# Mutating an antibody against an Asanoa Lrp/AsnC domain

A histidine at the end of a helix, directly after another histidine, marks this site on the Lrp/AsnC ligand binding domain-containing protein from Asanoa. Its ring offers both a packing surface and hydrogen bonds. The binder is an antibody Fv. All structures and binding effects here come from computation, with nothing measured.

Target sequence: MSGEVEAVVLVWLNHTKDAPCLEAYLARRPEVVDAWWVAADSDAVVRVRCQDMAALDGLVRGLRHHAGAGRTLTHLVLRPFDLHRSRSWHEPLGSHPVTTHVVATAAALH

Starting binder: VH: QVQLKQSGPGLVQPSQSLSITCTVSGFSLTDYDVHWVRQSPGKGLEWLGVIEYDGNKYYNTPFTSRLSINKDNSKSQVFFKMNSLQSNDTAIYYCARFSLTYTDESDYWGQGTLVTVSA VL: DILLTQSPVILSVSPGERVSFSCRASQSIKIFLHWYQQRTNGSPRLLIKYAEDLADGIPSRFSGSGSGTDFTLSINSVESEDIADYYCQQIKTDRFTFGAGTKLELK

In silico complex, binder last:
């Protein structure tokens, strides 16, 4: 029943010229929910949701084989925080806690 | 040294199946994908499909119903099978290891297998 | 699928001349274009990767340029061993496509 896995994968590229290759790979993969270039030791962070652990393993290995990743580090998400917040600045309008006045009302009471 | 060597029949009758074996050396099939490409006078170079390092397979849309690619990692062999051949399937068939990232590695191709579909 | 259109179909040049091969993509493929050489009875051989980077062992008389939709392969001084067919390939999508090729021949 429950086999779906969420993870945060840190990515180190072999070469800076692989950046477009990583972007193309991530764009092709429906498992990829979000991704960022980061100012850190790693080059990118990728949030993924996979059907099962085998699918996660395949996606992570594909980063090395198809996306120019020299190193990856995978953090499994056990469970998310329940923060009851409005959408992040990265989300487009219309997907929104904006349609639920509950979030905005709760913020107004504090 | 990286090599891909192909074997299989060169003459096939219409509606029969084509089988080609690509034997690789100098690298492990658990580390690299193997692609299949054919070359014909009518359509030039045409990508057929891939078997990836982990065994996943992807076929070009026109071939999904009649193409099967498998491998045996321990024998370093990739098996290409295509069913229901017609005269327009006459071509040179290649297995290849592409260079798809910015690495300095070259591509490597088999020698090709000429397949003629006779009447 | 991304269509690659190569022109011209045939190039005829004298030894020592400069020659250019054109490849045009039906939509932007950024820099994800490879060039291949195929001599008579040979397998394709990678010449240029990522539009402009020479593959290992390729003579410096070969060069590539372009991005987006328009790409050029050049040989700055043609030698007799360069007689071959030349193909472009896009690798932006997982359904790779090739151009129809340009034949290089000597006058």
């Amino acid at each position: 029943m429950s086999g779906e896995v969420e993870a945060v994968v840190l990515v180190w590229l072999n070469h800076t010229k692989d950046a477009p290759c990583l972007e193309a790979y991530l764009a092709r993969r429906p498992e990829v929910v979000d991704a960022w270039w980061v100012a850190a030791d790693s080059d990118a962070v990728v949030r993924v949701r996979c059907q099962d652990m085998a699918a996660l393993d395949g996606l992570v290995r594909g980063l090395r084989h198809h996306a120019g990743a020299g190193r990856t580090l995978t953090h499994l998400v056990l469970r998310p925080f329940d923060l009851h917040r409005s959408r992040s600045w990265h989300e487009p309008l219309g997907s929104h806690p904006v349609t639920t006045h509950v979030v905005a009302t709760a913020a107004a009471l504090h | 040294q990286v090599q891909l060597k192909q074997s299989g029949p060169g003459l096939v009758q219409p509606s029969q199946s084509l089988s080609i074996t690509c034997t690789v050396s100098g690298f492990s099939l658990t580390d690299y994908d193997v692609h299949w490409v054919r070359q014909s006078p009518g359509k030039g170079l045409e990508w057929l499909g891939v078997i990836e390092y982990d065994g996943n397979k992807y076929y070009n849309t026109p071939f999904t119903s009649r193409l099967s690619i498998n491998k045996d990692n321990s024998k370093s062999q990739v098996f290409f099978k295509m069913n229901s051949l017609q005269s327009n399937d006459t071509a040179i068939y290649y297995c290849a290891r592409f260079s798809l990232t910015y690495t300095d590695e070259s591509d490597y191709w088999g020698q090709g297998t000429l397949v003629t579909v006779s009447a | 699928d991304i269509l690659l259109t190569q022109s011209p179909v045939i190039l005829s040049v004298s030894p020592g001349e400069r020659v250019s091969f054109s490849c045009r993509a039906s939509q932007s493929i950024k820099i994800f274009l490879h060039w291949y050489q195929q001599r008579t009875n040979g397998s394709p051989r990678l010449l240029i990767k990522y539009a402009e980077d020479l593959a290992d062992g390729i003579p410096s008389r070969f060069s590539g340029s372009g991005s987006g939709t328009d790409f050029t392969l050049s040989i700055n001084s043609v030698e007799s061993e360069d007689i071959a067919d030349y193909y472009c390939q896009q690798i932006k999508t997982d359904r790779f496509t090739f151009g129809a090729g340009t034949k290089l021949e000597l006058k």

H: and L: mark the binder's heavy and light chains, each numbered sequentially. Residues without a prefix, such as the histidines H65 and H66, belong to the target. Each trial is compared with the parent sequence, the best design so far.

## Trial 1: H:Y53->Q + H:T101->N + L:Y50->N + L:D53->W

Is this variant's predicted binding stronger or weaker?

Result: Far weaker, so the parent stays. In the parent, H:Y53 hydrogen-bonds to the G58 and G62 backbones and packs against R61, H65 and H66. H:T101 rests on H66 and G68, L:D53 forms a salt bridge with K17, and L:Y50 has no steady partner. The variant cannot be placed reliably, and no single mutation can be blamed.

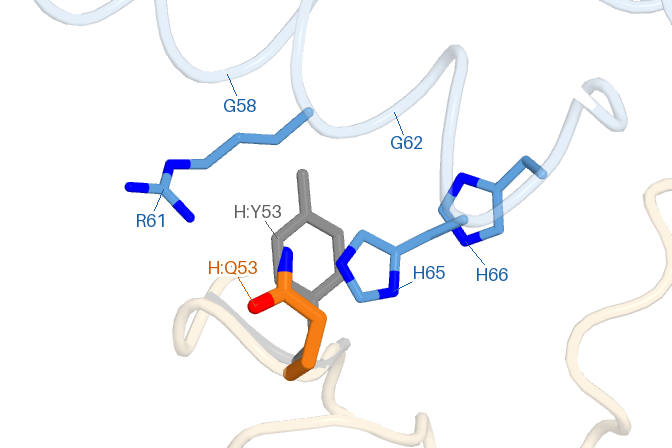
H:Y53->Q overlaid on the parent's pose near G58, R61, G62, H65 and H66, with the old side chain gray, the new one orange and target residues blue. Here and below, any dashes link polar atoms that lie close in one sampled model; some don't hold up in repeat predictions, and the text doesn't count them.

## Trial 2: H:D33->S

Is this a stronger or weaker predicted binder than the parent sequence?

Result: Weaker, and it is dropped. H:D33, in CDR-H1, hydrogen-bonds to H66 and lies against it. The variant's pose is uncertain, but serine, shorter and uncharged, may be a poorer partner for the histidine.

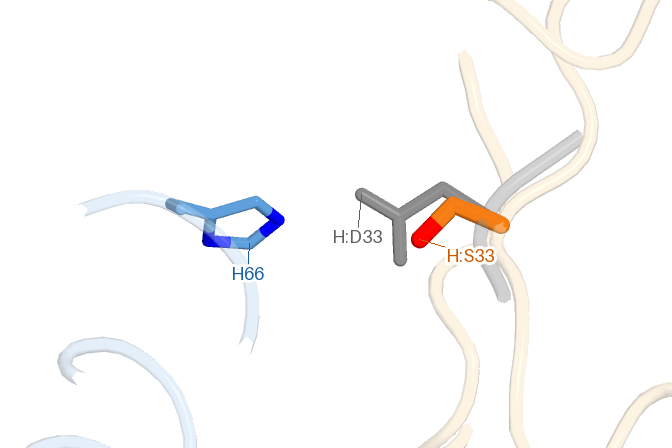
H:D33->S overlaid on the parent's pose beside H66.

## Trial 3: L:D94->N

How does this variant stack up against the parent on modelled binding?

Result: Ahead, and it becomes the parent. Both side chains only graze R28 from CDR-L3, so local contacts do not explain the gain. Elsewhere, H:D31 gains a salt bridge with R61 and H:Y53 settles against G58, while H:D33 stops packing on H66.

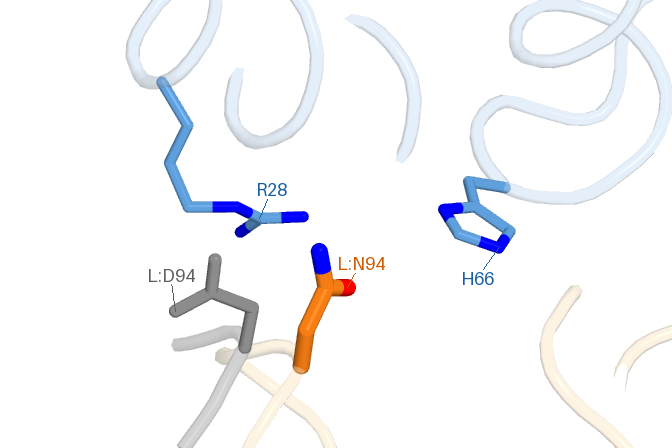
L:D94->N, shown with R28 and H66.

## Trial 4: H:Y53->F

Would this mutation be expected to give a better binder?

Result: No, an equivalent one, so the parent stays. Without its hydroxyl, this CDR-H2 ring loses the G58 backbone bond but lies across R61, G62, H65 and H66. H:D33 packs against H66 again, while H:T30 and H:D31 lose their links to R61, and L:F32 leaves P20. The hydroxyl appears dispensable.

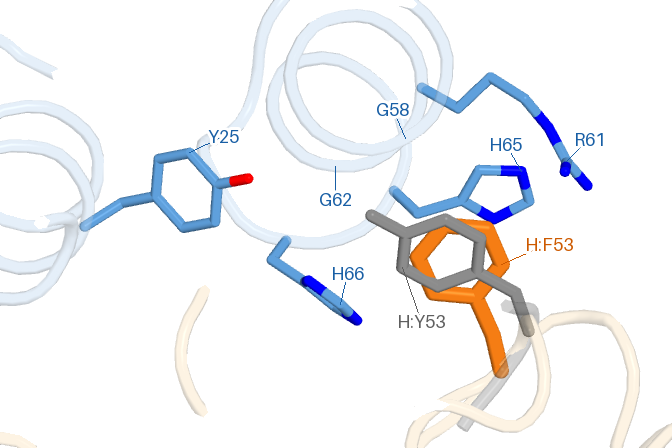
H:Y53->F with G58, R61, G62, H65 and H66.

## Trial 5: H:D31->Y + H:T101->H + L:K92->E + L:N94->D

Which word fits the predicted binding, stronger or weaker?

Result: Weaker, and none is kept. H:Y31 gives up the R61 salt bridge but bonds to H65 through its backbone. H:H101 adds hydrogen bonds to D18 and the H65 backbone, plus packing on C21 and A67. L:E92 loses a faint touch on R28, and L:N94->D reverses the gain of trial 3. The cause is not isolated, but extra contacts clearly do not guarantee improvement.

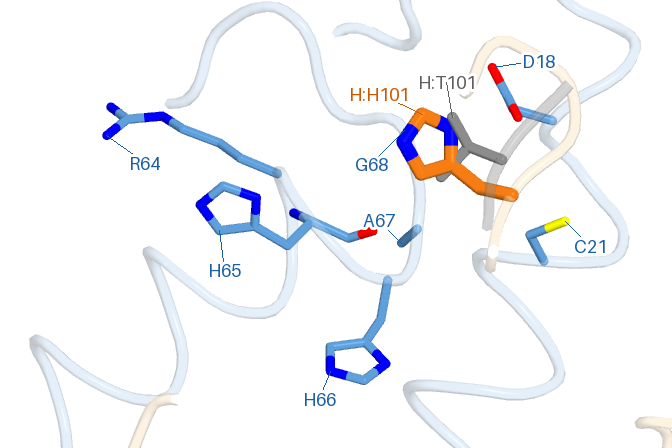
H:T101->H among D18, C21, H65, H66, A67 and G68.

## Trial 6: H:L100->R

Does the model make this a stronger or weaker binder than the parent?

Result: Neither, about on par, so leucine stays. In CDR-H3, leucine just brushes C21 and H66. Arginine packs against H66 but brings its positive charge near R28, and H:Y53 slips off G58. These effects may cancel.

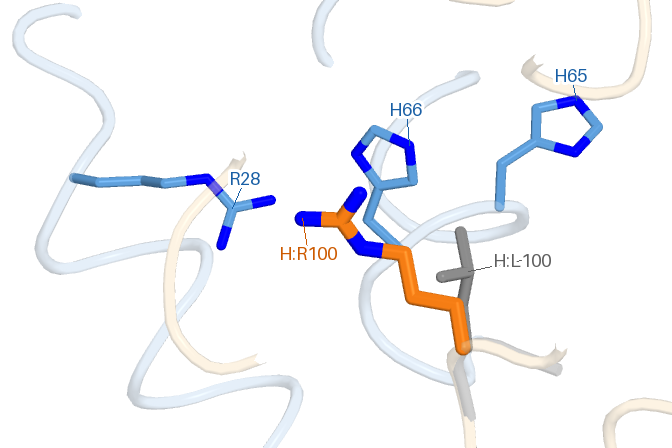
H:L100->R near R28, H65 and H66.

## Trial 7: H:Y53->F + H:L100->F + H:S106->T + L:I31->T

Where does this variant stand against the parent on predicted binding?

Result: Ahead, and all four mutations carry forward. H:F53 repeats its trial 4 packing, again with the R61 links of H:T30 and H:D31 lost. H:F100 still only brushes C21 and H66, H:T106 has no steady contact, and L:T31 loosens the contact with P20. The L:I91 backbone gains a hydrogen bond to R28. H:Y53->F alone was neutral, so the gain presumably needs one or more of the others.

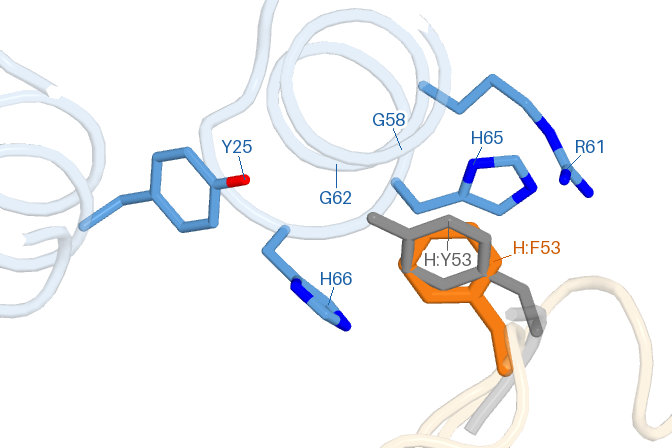
H:Y53->F alongside G58, R61, G62, H65 and H66.

## Trial 8: H:T103->E

Should we expect a better binder from this mutation?

Result: Yes, a better one, which becomes the parent. This CDR-H3 position gains a negative charge, yet threonine and glutamate alike hardly reach N14. The contacts leave the improvement unexplained.

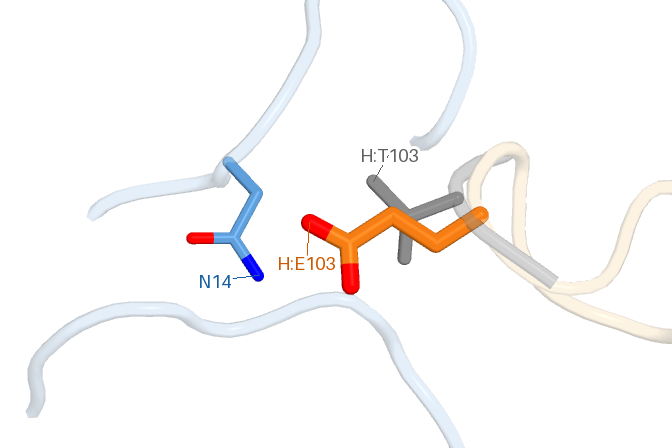
H:T103->E near N14.

## Trial 9: L:F96->G

Is the computed binding stronger or weaker?

Result: Far weaker, so phenylalanine stays. Its ring packs against R28, and glycine leaves nothing in its place. L:I91 also loses its bond to R28, as does L:N94, which in this parent hydrogen-bonds to the arginine's backbone and packs against it. The ring probably supports the whole CDR-L3 arrangement around R28.

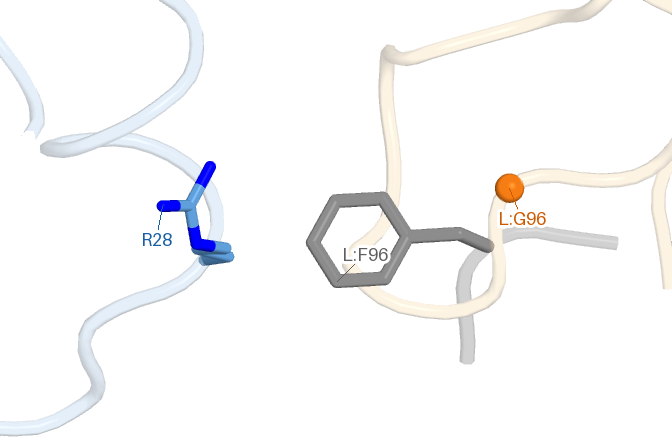
L:F96->G beside R28.

## Trial 10: H:F53->Y + H:F100->I + H:Y102->D + L:F32->K

Is this variant predicted to bind more strongly or more weakly than the parent?

Result: Far more weakly, and it is discarded. No dependable pose emerges. In the parent, H:Y102 lies against H15 and K17 with its backbone bonded to D18, and L:F32 covers E23 and A24. Replacing these rings with charges is a plausible cause, though the changes at H:53 and H:100 cannot be separated out.

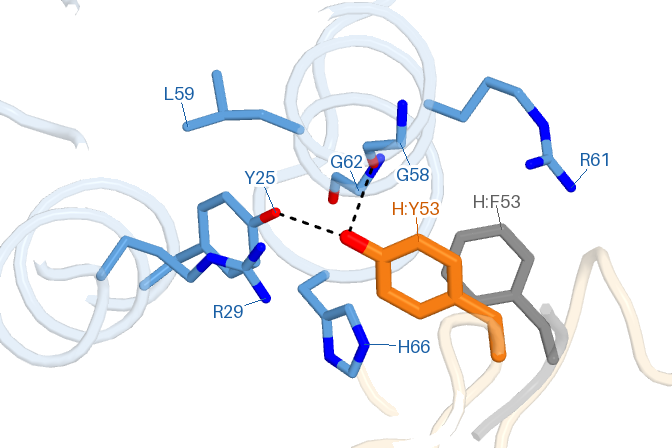
H:F53->Y with G58, R61, G62 and H66.

## Trial 11: L:N94->W

How does this variant compare with the parent on modelled binding?

Result: Behind it, so asparagine stays. Tryptophan still packs against R28 but loses the hydrogen bond to its backbone. A small neutral amide seems to suit this spot better than a bulky ring or the original aspartate.

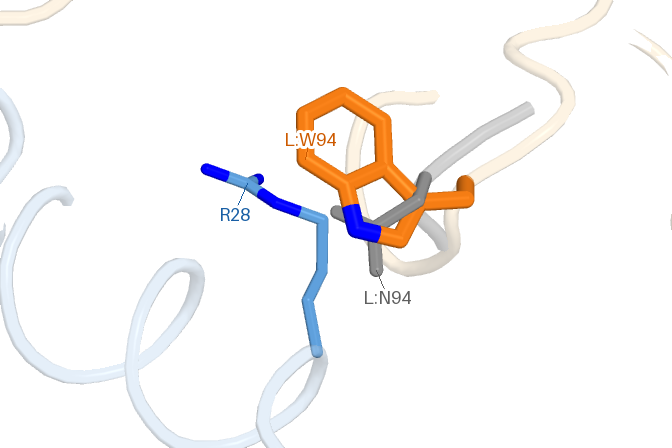
L:N94->W against R28.

## Trial 12: L:I91->V

Would choosing this variant give a better predicted binder?

Result: No, an equivalent one, and the parent stays. The hydrogen bond to R28 comes from the binder's backbone, so it survives a side chain one carbon smaller.

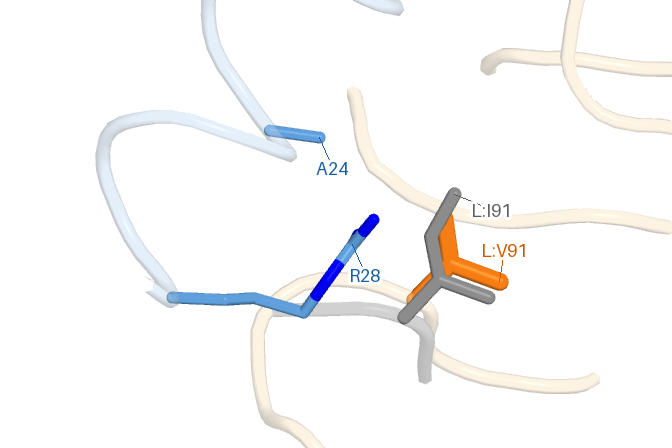
L:I91->V near A24 and R28.

## Trial 13: L:Y50->N

Stronger or weaker: which describes the predicted binding?

Result: Far weaker, and it is dropped. In this parent, the CDR-L2 tyrosine lies against P20 and C21. Asparagine keeps only P20, and L:N94 loses its bond to the R28 backbone. Aromatic rings pack well on proline, so losing that flat face probably matters. This mutation may also have contributed to the loss in trial 1.

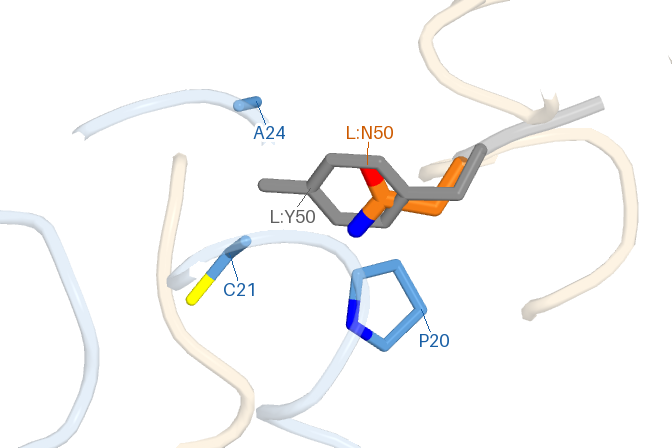
L:Y50->N with P20, C21 and A24.

## Trial 14: H:F53->Q

Is this a stronger or weaker binder than the parent, as modelled?

Result: Neither, about on par, so phenylalanine stays. Glutamine gives up R61 and G62 but keeps H65 and hydrogen-bonds to H66, which H:E52 now packs against. Polar contact with the histidines can apparently stand in for a ring.

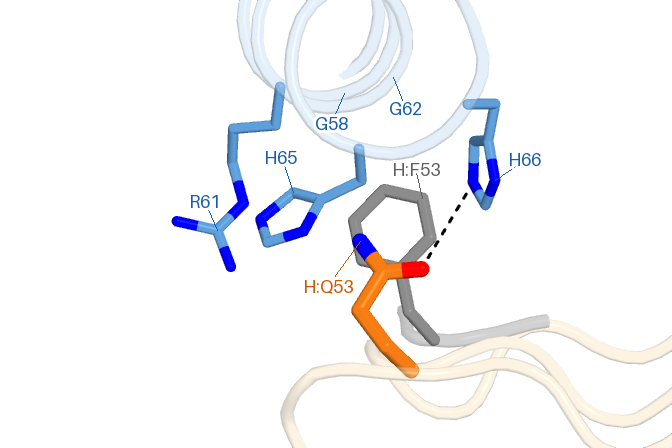
H:F53->Q among R61, G62, H65 and H66.

## Trial 15: L:T31->S

How does predicted binding stack up against the parent's?

Result: Roughly level, and threonine stays. Both residues merely skim P20 from CDR-L1, so the methyl group that separates them seems to do little.

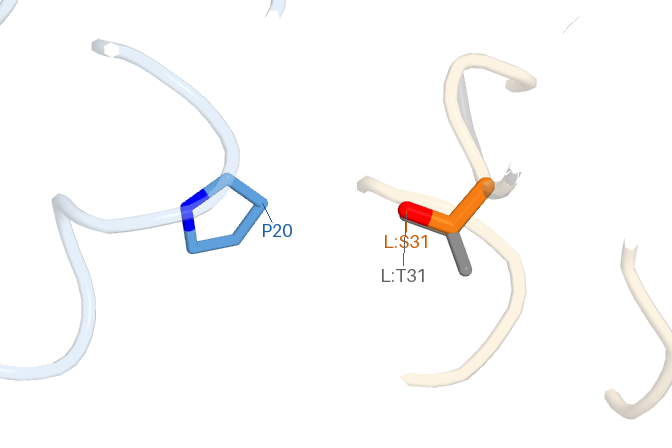
L:T31->S near P20, with the parent overlaid on the variant's pose.

## Trial 16: L:Y50->M

Would this mutation be expected to improve the binder?

Result: No, it gives a far worse one and is discarded. Methionine still touches both P20 and C21, although L:K30 loses a salt bridge with E23. Taken with trial 13, this suggests that contact alone is insufficient and that tyrosine's rigid ring, or perhaps its hydroxyl, matters.

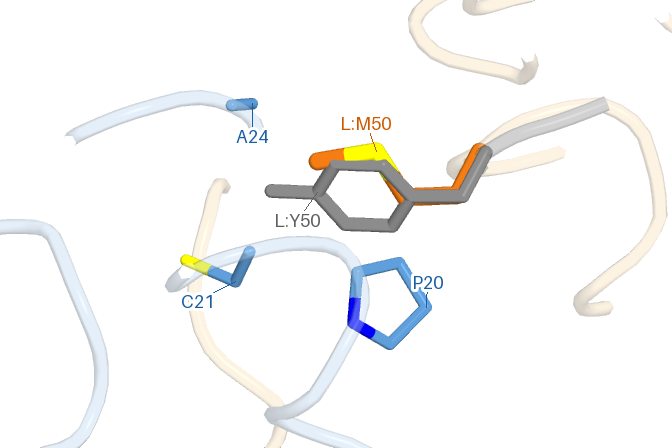
L:Y50->M with P20, C21 and A24.

## Trial 17: L:K30->S

Is binding predicted to be stronger or weaker?

Result: Neither, about equal, so lysine stays. Serine loses the E23 salt bridge and finds no replacement. Water competes for such charges, which may make the pair worth little. Its loss is therefore unlikely to explain trial 16.

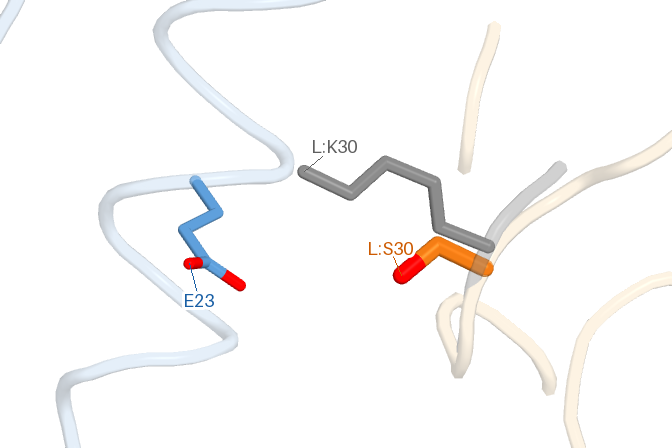
L:K30->S near E23.

## Trial 18: L:D53->Q

Is this a stronger or weaker predicted binder than the parent sequence?

Result: Stronger, and it is kept. The aspartate's early salt bridge with K17 is absent in this parent, leaving it no steady contact. Glutamine hydrogen-bonds to the K17 backbone, probably helped by its longer reach and an amide that can donate a hydrogen bond.

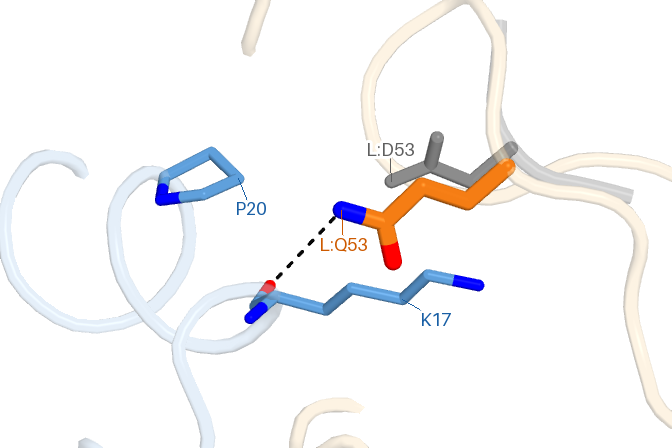
L:D53->Q with K17 and P20.

## The final design

The best design is the trial 18 variant, carrying H:Y53->F + H:L100->F + H:T103->E + H:S106->T + L:I31->T + L:D53->Q + L:D94->N. It is predicted to bind far better than the start, with a confidently modelled interface.

Final binder: VH: QVQLKQSGPGLVQPSQSLSITCTVSGFSLTDYDVHWVRQSPGKGLEWLGVIEFDGNKYYNTPFTSRLSINKDNSKSQVFFKMNSLQSNDTAIYYCARFSFTYEDETDYWGQGTLVTVSA VL: DILLTQSPVILSVSPGERVSFSCRASQSIKTFLHWYQQRTNGSPRLLIKYAEQLADGIPSRFSGSGSGTDFTLSINSVESEDIADYYCQQIKTNRFTFGAGTKLELK

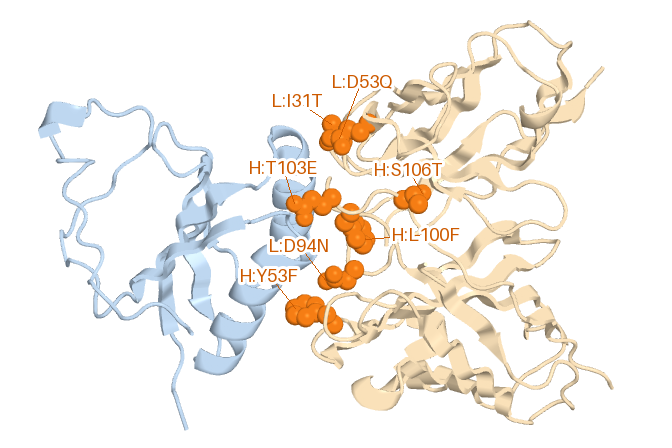
The final complex, with the target pale blue, the binder pale orange and side chains that differ from the start as orange spheres.

## What this target wants

The predictions favor aromatic rings on the helix running from K17 to R28: tyrosine at L:50 against P20 and C21, and phenylalanine at L:96 against R28. H:Y102 and L:F32 also provide packing, though neither is tested alone. Neutral amides are favored at L:53 and L:94, where they bond to the backbones of K17 and R28.

At the histidine pair, the predictions favor aspartate over serine at H:33, while H:53 accepts tyrosine, phenylalanine or glutamine. Glutamate at H:103 helps for reasons the contacts do not show. L:30, L:31, L:91 and H:100 tolerate the single substitutions tried.

The changes to avoid are removing the ring at L:50 or L:96, placing tryptophan or aspartate at L:94, and shortening H:D33 to serine. An added contact or a salt bridge is not, by itself, a sign of stronger predicted binding.